# Side-chain changes in an antibody Fv against a DUF4287 domain-containing protein

The binder covers a surface of helices and connecting loops on a DUF4287 domain-containing protein from Actinomycetes, where aromatic and aliphatic side chains lie among charged ones. All structures and binding effects here are computed, and none is measured.

Target: MGLNHSEETHKRLVEKVPECTGREMTEWFKLMNDGPSFSRFDDRVRWLSSEYALAHGHATAIVHEYDLVKAHRRMG

Starting Fv: VH: QVQLVQSGAEVKKPGSSVKVSCKASGYTLINYLVHWVRQAPGQGLEWIGVINMFSGLTAYNQKFKGRATITADKSTSTAYMELSSLRSEDTAVYYCARSPGDPSPNASFFEVWGQGTLVTVSS VL: QIQLTQSPSSLSASVGDRVTITCSASSSDYPLYWYQQKPGKAPKAWIYKGSNLASGVPSRFSGSGSGTDYTLTISSLQPEDFATYYCQQSDFDNRTFGGGTKVEIK

The prefixes H: and L: mark the binder's heavy and light chains, and unprefixed residues belong to the target. Numbering is sequential along each chain.

## Step 1: H:Ala107→Met

H:Ala107, in CDR-H3, rests against Glu51 and Tyr52 at the end of a target helix. With methionine, the design is predicted to bind worse than the start. No reliable pose emerges, but the longer side chain may not fit. Alanine stays.

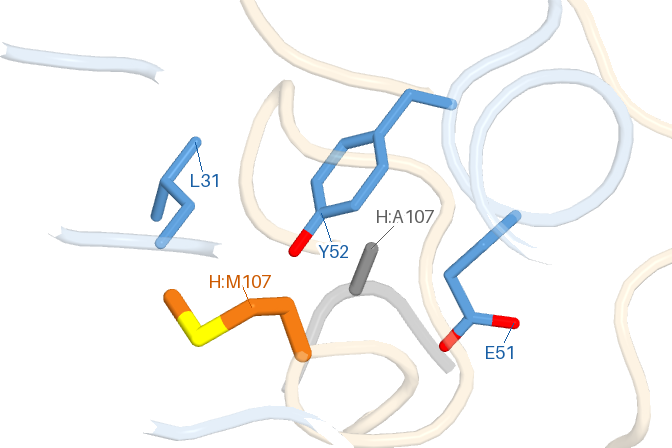
H:Ala107→Met overlaid on the earlier pose, with the old side chain gray, the new one orange, and target residues Leu31, Glu51 and Tyr52 blue. Throughout, dashed lines are the polar contacts of just the one model drawn; the description keeps to bonds found in a majority of the models.

## Step 2: L:Phe92→Tyr

L:Phe92, in CDR-L3, contacts Phe38, Asp43, Arg46 and Trp47, and its backbone hydrogen-bonds to Ser50. Tyrosine reduces predicted binding and is dropped. Its placement is uncertain, though the added hydroxyl may be hard to accommodate among these side chains.

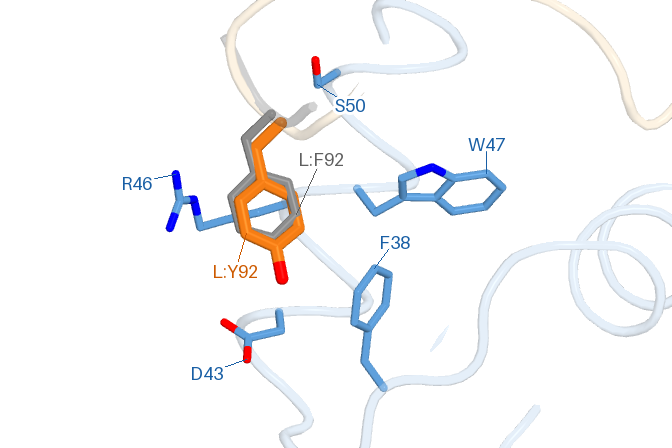
L:Phe92→Tyr beside Phe38, Asp43, Arg46 and Trp47.

## Step 3: L:Phe92→Leu/L:Arg95→Leu

The same phenylalanine changes along with L:Arg95, which forms a salt bridge with Glu51 and a hydrogen bond to the Ser50 backbone. The predicted effect is negative, so the start remains the best design so far. There is no dependable structure. Leucine offers neither a ring nor a charge, and either loss could be responsible.

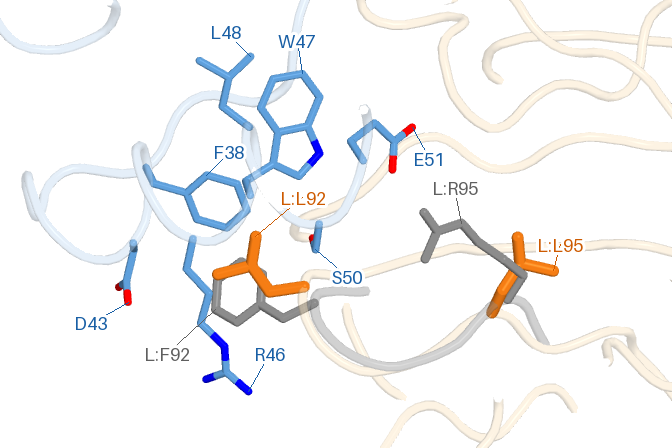
L:Phe92→Leu/L:Arg95→Leu overlaid on the earlier pose, near Arg46, Trp47, Ser50 and Glu51.

## Step 4: H:Phe54→Val

H:Phe54, in CDR-H2, lies across the stretch from Glu19 to Gly22. Predicted binding is essentially unchanged with valine, and phenylalanine stays. The ring may be dispensable, although the variant's pose is too uncertain to show how valine sits.

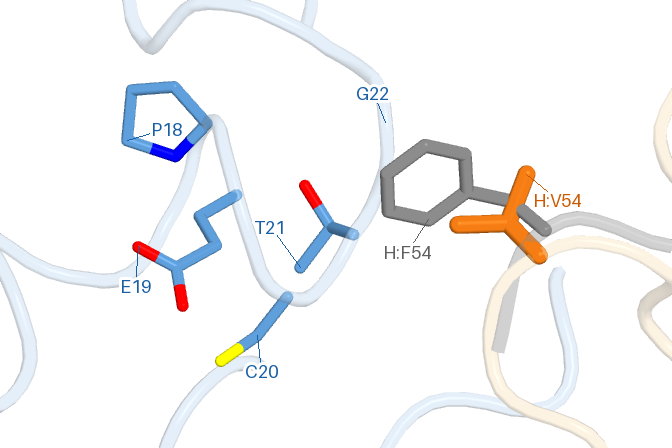
H:Phe54→Val beside Glu19, Cys20, Thr21 and Gly22.

## Step 5: H:Leu33→Ile/L:Tyr30→Trp

H:Leu33 in CDR-H1 touches Tyr52, while L:Tyr30 in CDR-L1 touches Phe38. The double variant is predicted to bind far better and becomes the best design so far.

Isoleucine keeps the Tyr52 contact, and tryptophan reaches Trp47 as well as Phe38. L:Phe92 loses its backbone bond to Ser50. A broader, less polar ring may suit the aromatic patch, or isoleucine's branching may fit Tyr52 better. This step cannot separate the two.

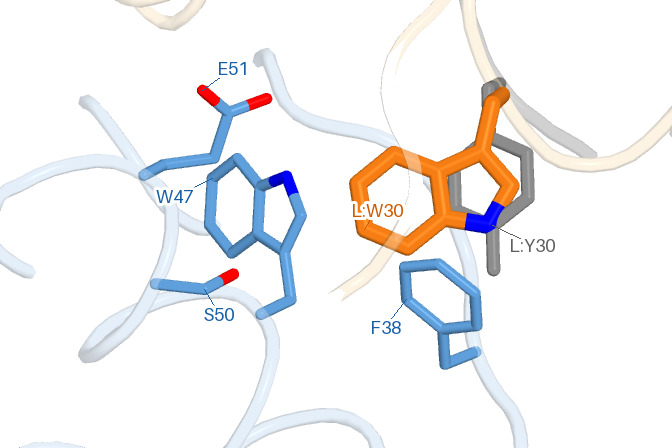
L:Tyr30→Trp with Phe38, Trp47, Ser50 and Glu51.

## Step 6: H:Ala107→Arg

The alanine against Glu51 and Tyr52 now becomes long and positively charged. By the model, this variant is far less likely to bind, and it is discarded. It gives no trustworthy pose. As with methionine, crowding is a plausible cause, apparently outweighing any attraction to Glu51.

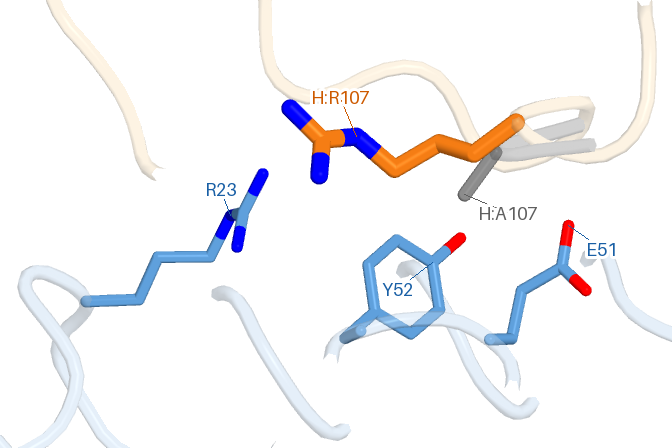
H:Ala107→Arg with Arg23, Glu51 and Tyr52.

## Step 7: H:Ile33→Pro

Proline replaces the isoleucine that leans on Tyr52. The change is expected to hurt badly, so isoleucine stays. The binding geometry is unresolved, but proline restricts the backbone and removes its amide hydrogen, which could distort CDR-H1.

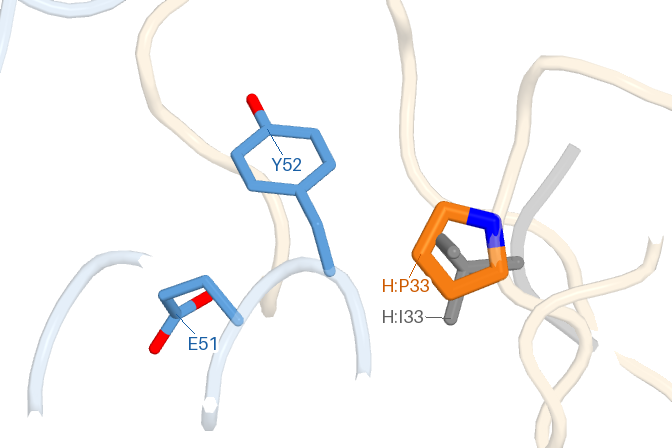
H:Ile33→Pro beside Glu51 and Tyr52.

## Step 8: H:Asn31→Tyr

H:Asn31, in CDR-H1, hydrogen-bonds to Arg23 through its own backbone. The tyrosine variant is predicted to bind worse and is set aside. The ring only grazes Gly22 and Arg23, and the bond is gone, perhaps because the extra bulk shifts the loop.

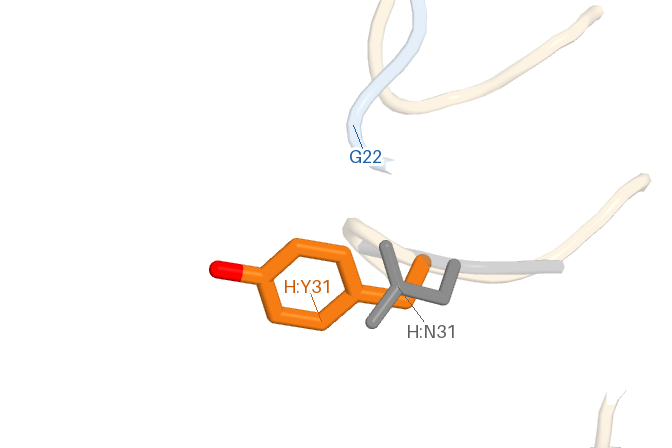
H:Asn31→Tyr near Gly22.

## Step 9: H:Asn31→Gly/H:Pro105→Leu

The asparagine bonded to Arg23 changes together with H:Pro105, which sits against Asp34 and Gly35 from CDR-H3. Predicted binding is greatly reduced, and neither change is kept.

Glycine makes no lasting contact, and leucine merely brushes Leu31 and Tyr52. H:Ser104 loses its backbone bond to Tyr52, while H:Ala107 gains one to Glu51. Both changes could loosen their loops, so neither can be singled out.

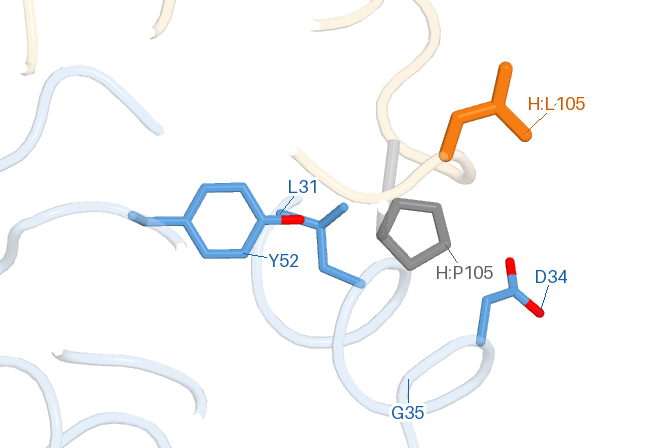
H:Pro105→Leu with Leu31, Asp34, Gly35 and Tyr52.

## Step 10: L:Trp30→Phe

L:Trp30 spans Phe38 and Trp47. Phenylalanine leaves predicted binding about the same, and tryptophan is retained. The smaller ring touches only Phe38, and H:Ala107 gains a backbone bond to Glu51. Reaching Trp47 therefore seems optional, so that contact alone is unlikely to explain step 5.

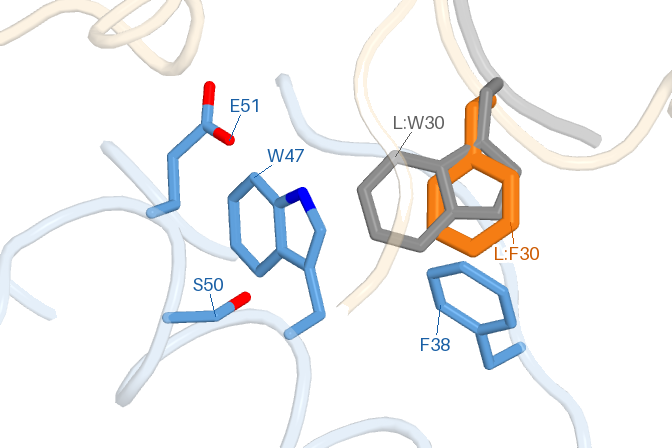
L:Trp30→Phe with Phe38, Trp47, Ser50 and Glu51.

## Step 11: H:Asn31→Asp

Aspartate puts a negative charge on the residue whose backbone bonds to Arg23. The predicted effect is strongly negative, and asparagine stays. Despite their opposite charges, aspartate hardly meets Arg23. All the replacements tried here lose the backbone bond, suggesting that asparagine supports the local loop shape in this design.

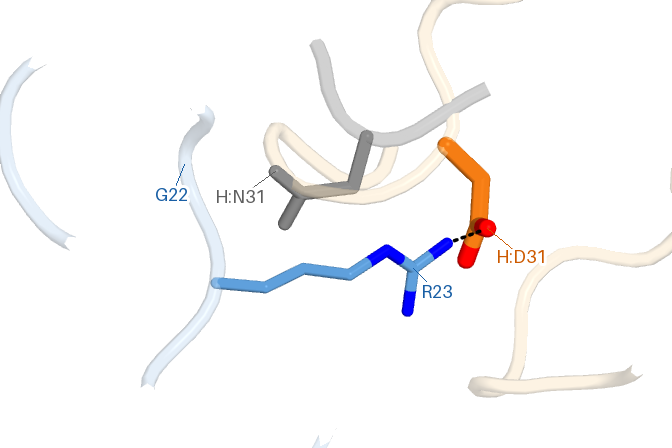
H:Asn31→Asp near Gly22 and Arg23.

## Step 12: H:Ser108→Lys

H:Ser108, in CDR-H3, hydrogen-bonds to Glu51 through both backbone and side chain. With lysine, the design is predicted to bind far worse, so serine is kept. No convincing pose results. Lysine could pair with glutamate in principle, but is probably too long for a site that a short hydroxyl already reaches.

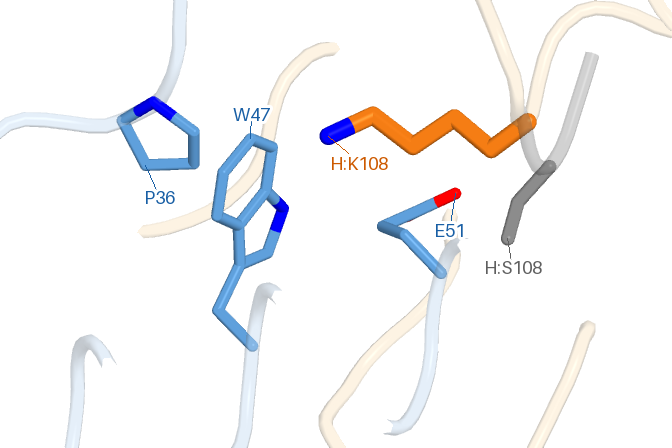
H:Ser108→Lys with Pro36, Trp47 and Glu51.

## Step 13: H:Asp102→Pro

H:Asp102, also in CDR-H3, forms a salt bridge with Arg23. Proline improves predicted binding, and this variant becomes the best design so far.

Proline bonds to Arg23 through its backbone and nestles among Arg23, Glu27, Trp28, Leu31 and Tyr52. H:Pro103 now touches Glu27, and H:Asn31 adds packing and a side-chain bond to Arg23, while H:Ser108 loses its backbone bond to Glu51. Filling this partly nonpolar patch with a rigid ring seems to be worth more than the salt bridge.

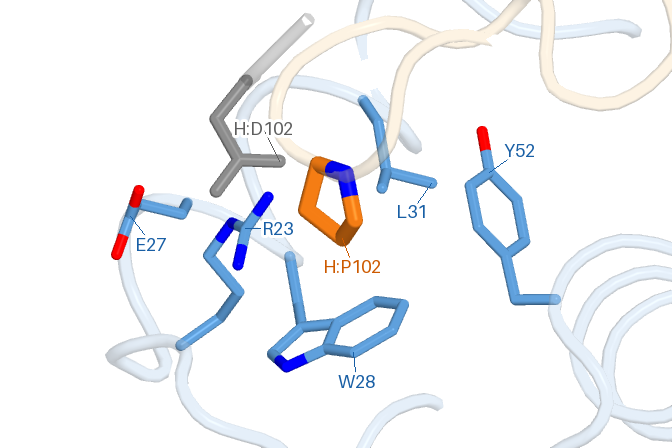
H:Asp102→Pro, with the earlier binder overlaid on the new pose, among Arg23, Glu27, Trp28, Leu31 and Tyr52.

## Step 14: H:Pro102→Ser/L:Phe92→Asp

Serine replaces the proline in that patch, and aspartate replaces the ring lying against Asp43, Arg46 and Trp47. Together they are expected to hurt severely, and both are dropped. The complex cannot be placed reliably. Each change removes nonpolar surface, and Asp43 may repel the new aspartate, but their shares of the loss are unknown.

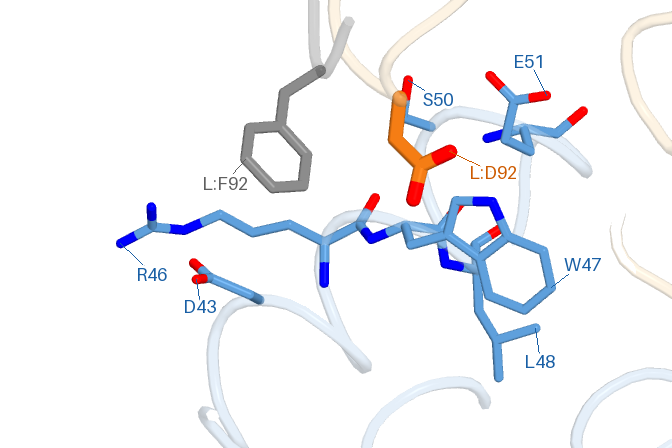
L:Phe92→Asp overlaid on the earlier pose, near Asp43, Arg46 and Trp47.

## Step 15: H:Ser55→Asn

H:Ser55, in CDR-H2, makes only glancing contact with Cys20 and Ala53. The asparagine variant is more likely to bind, by the model, and becomes the best design so far.

The longer side chain hydrogen-bonds to the Ala53 backbone, a plausible source of the gain. CDR-H1 contacts shift too and may contribute. H:Tyr32 bonds to the Thr21 backbone and settles against Arg23 and Trp28, while H:Asn31 gives up its contacts with Arg23.

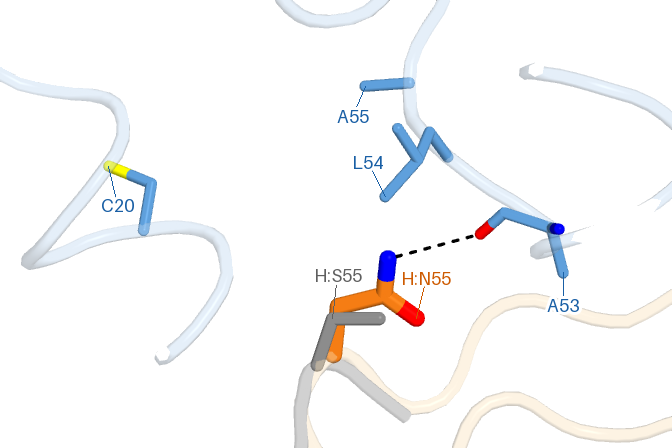
H:Ser55→Asn beside Cys20, Ala53, Leu54 and Ala55.

## Step 16: L:Arg95→Phe

L:Arg95, in CDR-L3, still pairs with Glu51 and bonds to the Ser50 backbone. Phenylalanine sharply reduces predicted binding, so arginine stays. No clear pose is available, but phenylalanine, like the leucine of step 3, can make neither polar interaction, which likely explains the loss.

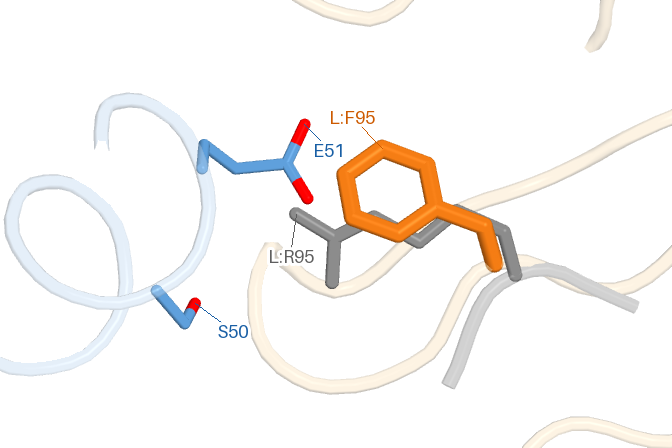
L:Arg95→Phe overlaid on the earlier pose, beside Ser50 and Glu51.

## The resulting design

The best design overall carries H:Leu33→Ile/H:Ser55→Asn/H:Asp102→Pro/L:Tyr30→Trp. It is predicted to bind far better than the start, and its interface is modelled with confidence.

Final Fv: VH: QVQLVQSGAEVKKPGSSVKVSCKASGYTLINYIVHWVRQAPGQGLEWIGVINMFNGLTAYNQKFKGRATITADKSTSTAYMELSSLRSEDTAVYYCARSPGPPSPNASFFEVWGQGTLVTVSS VL: QIQLTQSPSSLSASVGDRVTITCSASSSDWPLYWYQQKPGKAPKAWIYKGSNLASGVPSRFSGSGSGTDYTLTISSLQPEDFATYYCQQSDFDNRTFGGGTKVEIK

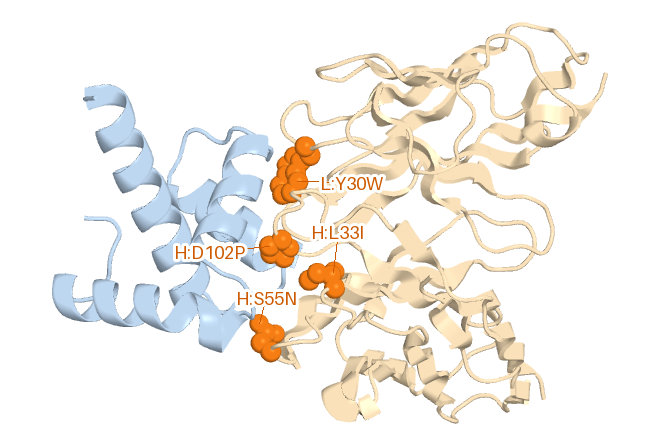
The whole final complex, with the target pale blue, the binder pale orange, and side chains that differ from the start as orange spheres.

## What this target wants from a binder

The predictions favor an interface centered on Glu51 and Tyr52. Glu51 takes a positive charge from L:Arg95 and hydrogen bonds from the short hydroxyls of H:Ser108 and L:Ser90. Tyr52 is surrounded by compact nonpolar residues: H:Ile33, H:Ala107 and H:Pro102, the last also covering Trp28 and Leu31.

On one flank, the predictions favor aromatic rings around Phe38 and Trp47, with phenylalanine at L:92 and either tryptophan or phenylalanine at L:30. On the other, they favor an amide at H:55 that reaches the Ala53 backbone, while H:54 appears to tolerate valine.

They argue against long side chains at H:107 and H:108, proline at H:33, tyrosine at L:92, and nonpolar replacements for L:Arg95. H:Asn31 is best left alone, though it was tested only before its contacts shifted. Opposite charge alone is a poor guide here: arginine or lysine added near Glu51, and aspartate added near Arg23, are all predicted to bind far worse.